Scientist: The target is ribosomal silencing factor RsfS from Amylolactobacillus: MNSKDLLKLIVGAVDEKHGEEIIVYDMRGISILSDYVVITNGNSNRQAHAITENVSEKLKEVNYYDFNIEGNKDSNWLLIDAKEVLVNVFTDEAREFYGLEKLWSDAKEIPVAELVD

The starting minibinder is: SSEEIEELFKNAIENAEKMLKKAKEHKGKDPNANKIFKSLIKKILYRLIKYAASKNKPGAKVDLVPIATELASI

Colleague: All structures and outcomes here are computed predictions, untested by experiment.

Scientist: In the binder, His26 on helix 1 rests against target Phe97 and Tyr98, and Leu40 on helix 2 against target Leu79. Would you expect H26V/L40V to loosen its hold?

Colleague: Yes, the predicted hold loosens. Val26 only grazes target Tyr98, and Val40 shifts to target Leu33. The valines may be too short. The starting design remains our template.

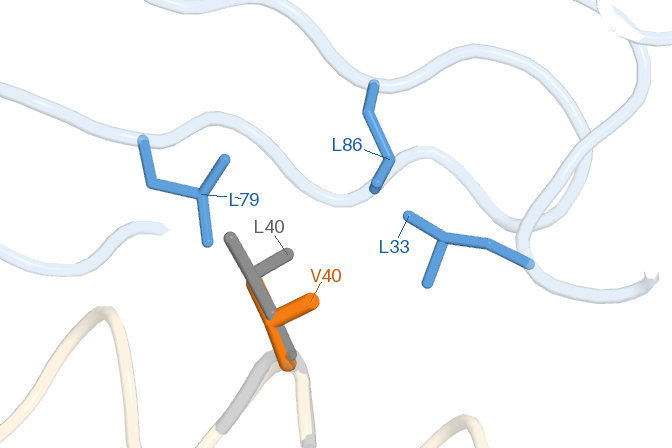
L40V near target Leu33, Leu79 and Leu86, with the old side chain gray, the new orange and target residues blue. In every panel, a dashed line is a polar contact in that particular model; only those that persist from model to model count as bonds in the text.

Scientist: Binder Lys22 hydrogen-bonds to target Tyr98's backbone and touches Leu103, while binder Ile36 meets target Glu70, Trp77, Leu78 and Leu79. Does K22M/I36V gain or lose affinity?

Colleague: Neither; predicted affinity is about unchanged, so the template stays. Met22 finds target Leu100, while Val36 gives up target Leu78. Gains and losses may cancel.

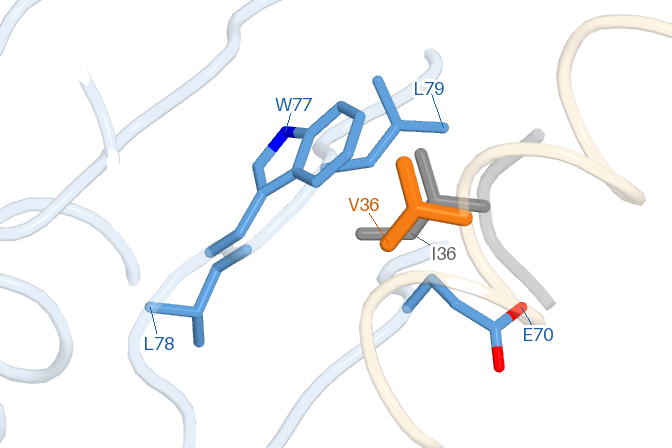
I36V beside target Glu70, Trp77, Leu78 and Leu79.

Scientist: Binder Ala33, on helix 2, sits against target Trp77 and Tyr98, and binder Leu40 against target Leu79. True or false: A33T/L40F makes a weaker binder.

Colleague: True, it is predicted to be far weaker, with no reliable placement on the target. Both replacements add bulk, so crowding is plausible at either site.

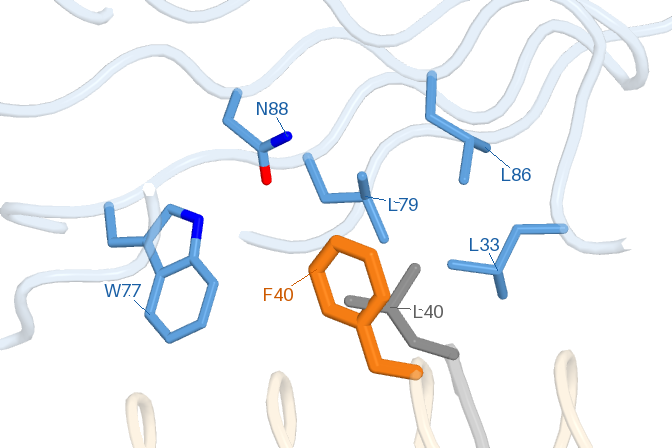
L40F among target Leu33, Trp77, Leu79 and Leu86.

Scientist: Binder Asn32 hydrogen-bonds to target Trp77's backbone, and binder Phe37 lies against target Trp77 and Tyr98. True or false: N32E/F37L changes binding very little.

Colleague: False; modelled binding deteriorates. Glu32 loses the hydrogen bond, and Leu37 loses target Tyr98. A new salt bridge from binder Lys35 to target Glu70 apparently cannot compensate.

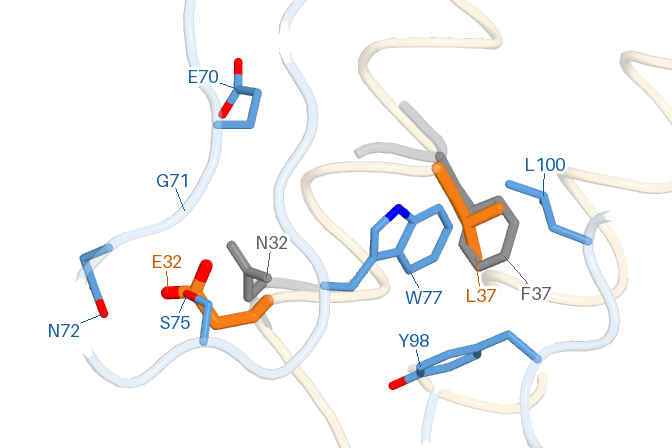
N32E/F37L near target Asn72, Ser75, Trp77 and Tyr98.

Scientist: On helix 2, Lys43 forms a salt bridge with target Asp81 and hydrogen-bonds to the target backbone at Leu33 and Lys83. Binder Tyr51 touches target Ile32. Does K43Q/Y51S leave affinity intact?

Colleague: No, predicted affinity drops sharply, and no dependable pose emerges. Losing the positive charge, the aromatic packing or both could be responsible.

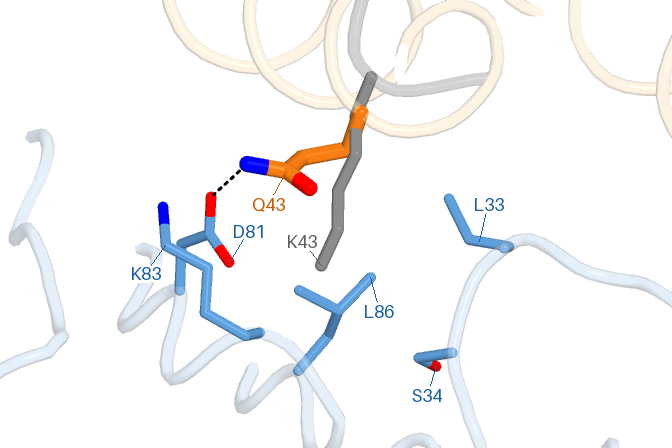
K43Q beside target Leu33, Asp81 and Lys83.

Scientist: Binder Lys35 grazes target Glu70, while binder Ile36 nestles against target Glu70 and Trp77 through Leu79. Would you expect K35E/I36L to loosen the hold?

Colleague: Yes, greatly, in a prediction that leaves the binder's position uncertain. Glu35 may repel target Glu70, and leucine's different branching may fit poorly.

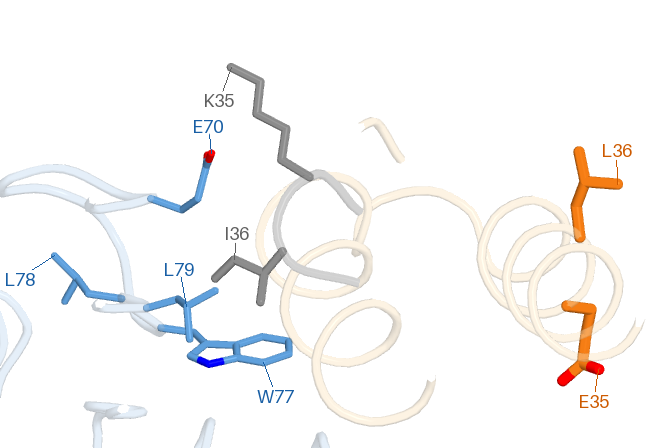
K35E/I36L laid onto the template's pose, near target Glu70, Trp77, Leu78 and Leu79.

Scientist: Binder Leu8, on helix 1, touches target Ser31; binder Leu40 and Lys43 meet target Leu79 and Asp81, respectively. Tell me whether L8A/L40F/K43P gains or loses affinity.

Colleague: It loses much of its predicted affinity and has no convincing pose. Proline removes the charge and probably disrupts helix 2, though the other replacements may contribute.

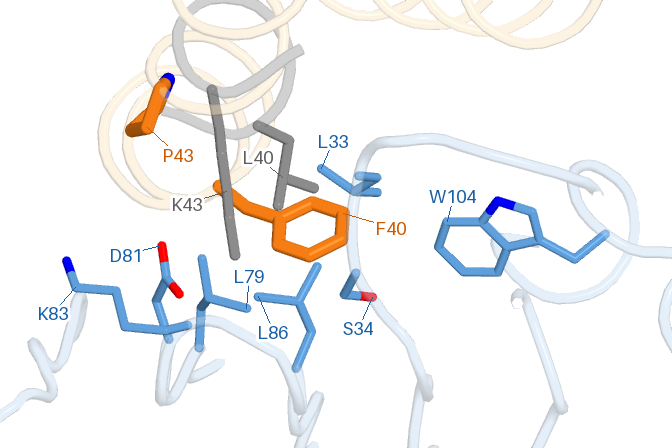
L40F/K43P laid onto the template's pose, near target Leu33, Leu79 and Asp81.

Scientist: Binder Asn11, on helix 1, skims target Ile30, and binder Lys43 pairs with target Asp81. True or false: N11S/K43E weakens binding.

Colleague: True, computed binding is far weaker, with no trustworthy arrangement of the complex. Glu43 would put a negative charge beside target Asp81, making repulsion a likely cause.

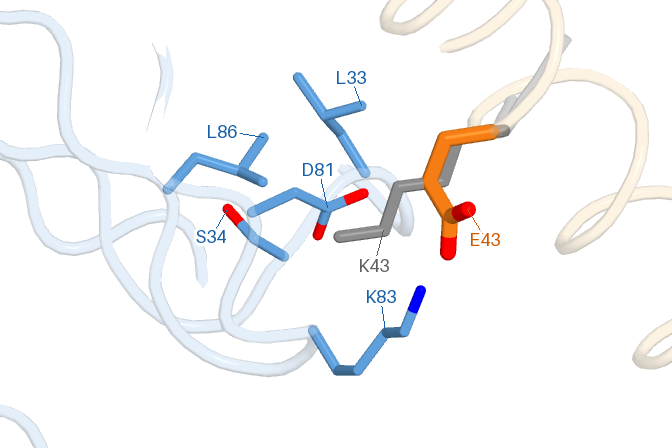
K43E beside target Leu33, Asp81 and Lys83.

Scientist: N11S/K43R changes those same positions, facing target Ile30 and Asp81. True or false: binding differs very little from the template's.

Colleague: False; predicted binding deteriorates, though less than with glutamate. Arg43 keeps the salt bridge and backbone bonds, but binder Arg47 loses its bond to target Leu33's backbone. Charge seems to matter, while the remaining loss could reflect arginine's bulk or N11S.

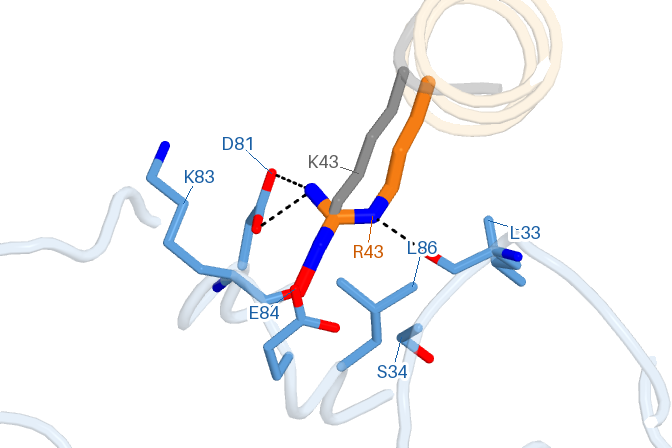
K43R beside target Leu33, Asp81, Lys83 and Leu86.

Scientist: Binder Lys22 contacts target Tyr98 and Leu103, whereas Val65, on helix 3, has no steady target contact. Does K22M/V65E leave affinity intact?

Colleague: No, predicted affinity actually increases, and this mutant becomes the template. Met22 trades the backbone bond for packing against target Leu100 as well as Leu103, which may suit its nonpolar chain. But K22M brought no gain alongside I36V, so V65E may matter too.

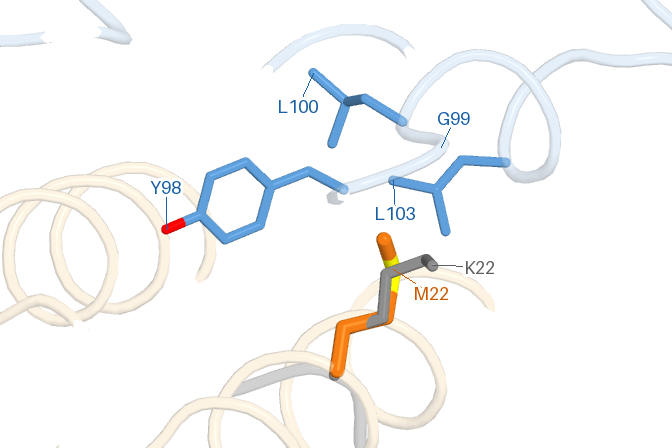
K22M near target Tyr98, Leu100 and Leu103.

Scientist: Binder Lys18, Leu40 and Lys43 contact target Leu103, Leu79 and Asp81, respectively. Would you expect K18R/L40M/K43V to loosen the new template's hold?

Colleague: Yes, the modelled hold loosens greatly. Arg18 keeps target Leu103, Met40 moves to target Trp77, and Val43 retains only target Leu33. The lost salt bridge and backbone bonds are likely contributors.

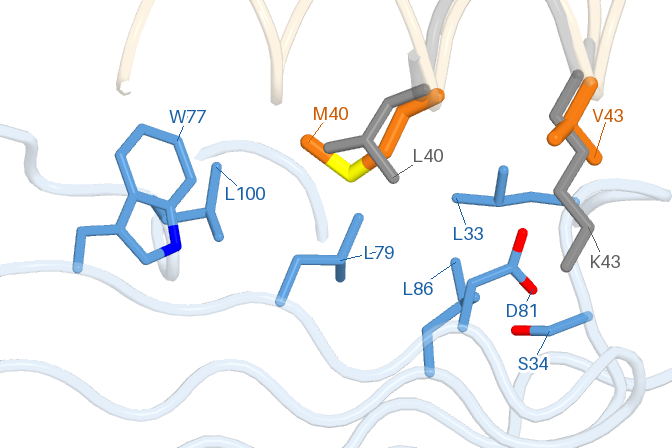
L40M/K43V near target Leu33, Trp77, Leu79 and Asp81.

Scientist: Binder Asn32 bonds to target Trp77's backbone, and binder Ile44 leans on target Leu33. Tell me whether N32E/I44L gains or loses affinity.

Colleague: Neither; expected affinity barely moves, and the template stays. Glu32 has no stable contact, while Leu44 still meets target Leu33. That hints that F37L was the costlier part of N32E/F37L, although the backgrounds differ.

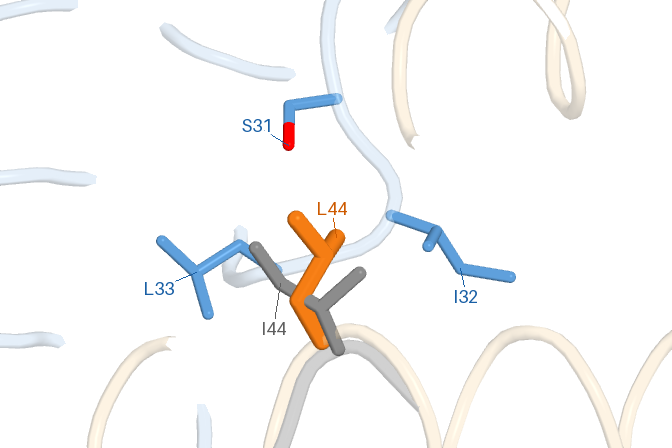
I44L beside target Ser31, Ile32 and Leu33.

Scientist: Binder Ser39 brushes target Glu70 and Leu79, while binder Lys43 and Ile44 meet target Asp81 and Leu33. True or false: S39L/K43P/I44V makes a weaker binder.

Colleague: True, much weaker by prediction, with no credible bound position. Proline again probably distorts the helix while removing the salt bridge, so this says little about the other replacements.

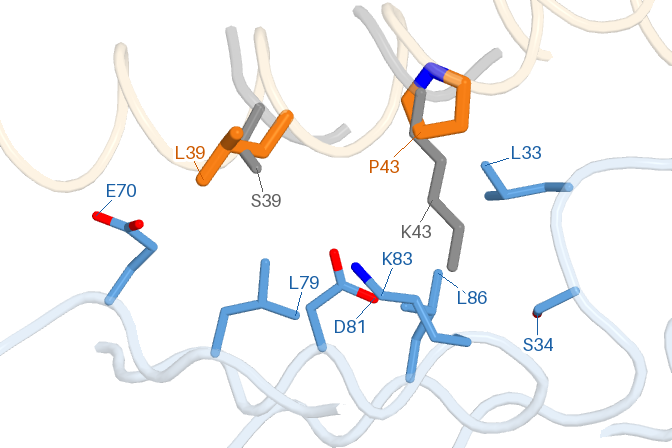
S39L/K43P near target Leu33, Glu70, Leu79 and Asp81.

Scientist: Binder Met19 touches target Leu103, binder Ser39 hardly reaches target Glu70 and Leu79, and binder Leu48 rests on target Ile32. True or false: M19L/S39H/L48S changes binding very little.

Colleague: False; predicted binding improves, making this the template. Leu19 keeps target Leu103, and Ser48 nearly lets go of target Ile32. His39 packs against target Leu79 and Asp81 and hydrogen-bonds to the latter. Its longer, polar side chain plausibly helps, though its effect isn't isolated.

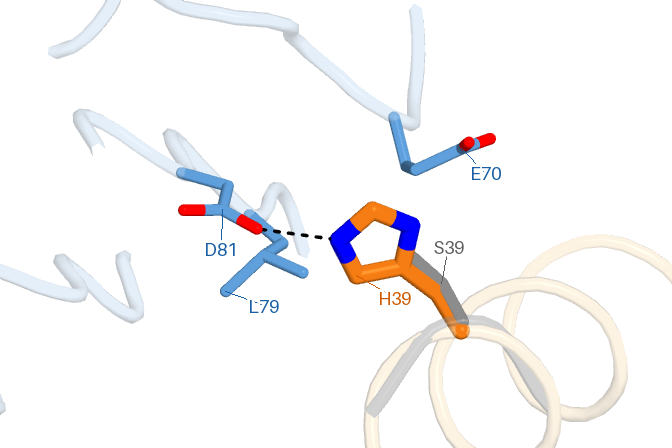
S39H beside target Glu70, Leu79 and Asp81.

Scientist: Binder Lys21, on helix 1, has no lasting target contact. Binder Asn32 now bonds to the target backbone at Gly71 and Trp77, and binder Leu40 touches target Leu79. Does K21A/N32K/L40I leave affinity intact?

Colleague: Yes, computed affinity is about the same, so the template stays. Ile40 reaches target Leu33, Leu79 and Leu86, and binder His39 adds a hydrogen bond to target Glu70. Lys32 rests on target Ser75 but loses the backbone bonds, perhaps offsetting those gains.

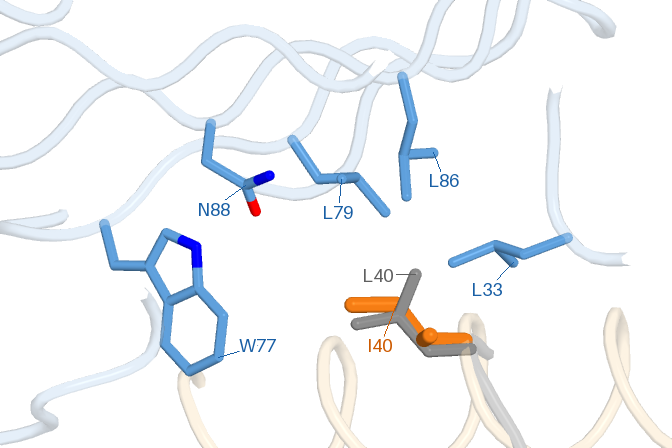
L40I among target Leu33, Trp77, Leu79 and Leu86.

Scientist: Binder Leu40 still touches target Leu79, and Val62, on helix 3, makes no consistent target contact. Would you expect L40I/V62A to loosen the hold?

Colleague: No, the predicted hold tightens, and this mutant becomes the template. Ile40 again spans target Leu33, Leu79 and Leu86, and binder His39 bonds to target Glu70, now with binder Asn32 retained. Isoleucine's shape probably suits this hydrophobic patch, although V62A could contribute in ways the contacts don't explain.

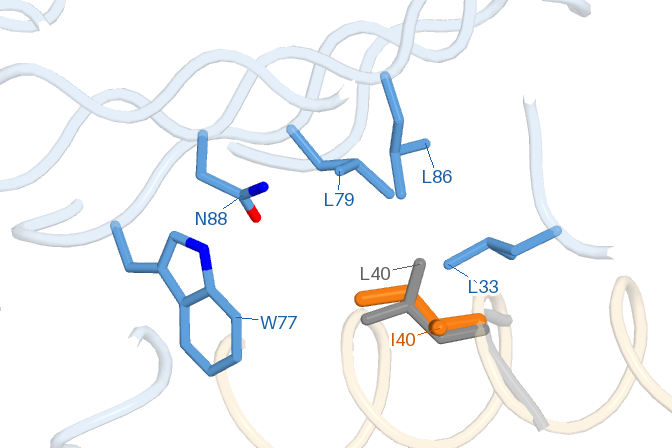
L40I near target Leu33, Leu79, Leu86 and Asn88.

Scientist: Which design is best overall?

Colleague: That one, carrying M19L/K22M/S39H/L40I/L48S/V62A/V65E. It has a confidently modelled interface and is predicted to bind far better than the start: SSEEIEELFKNAIENAEKLLKMAKEHKGKDPNANKIFKHIIKKILYRSIKYAASKNKPGAKADLEPIATELASI

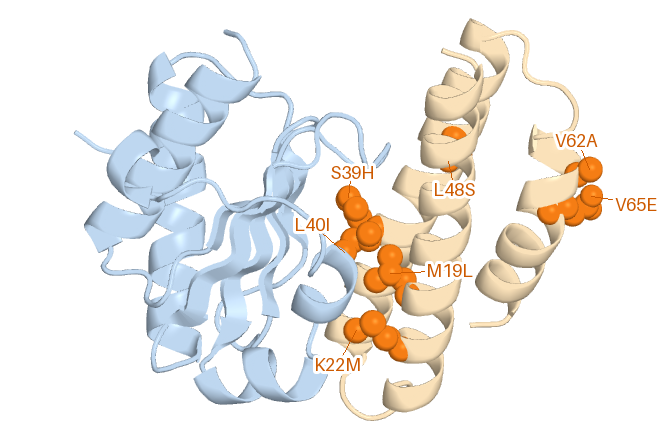
The whole final complex, with the target pale blue, the binder pale orange and side chains that differ from the start as orange spheres.

Scientist: What does this target want from a binder?

Colleague: The predictions favor closely fitted hydrophobic side chains along helix 2: small Ala33 and aromatic Phe37 against target Trp77 and Tyr98, Ile36 against target Trp77 through Leu79, and Ile40 among target Leu33, Leu79 and Leu86. On helix 1, nonpolar Leu19 and Met22 cover target Leu103 and Leu100, while His26 meets target Phe97 and Tyr98.

They also favor partners for the target's acids: lysine at binder position 43 for Asp81, histidine at 39 for Glu70 and Asp81, and arginine at 47 for Glu84. Every mutant replacing binder Lys43 fares worse, even with arginine. The predictions also discourage proline in helix 2, extra bulk at 33 or 40, and an acid at 35, though each of those comes with other replacements that may share the blame.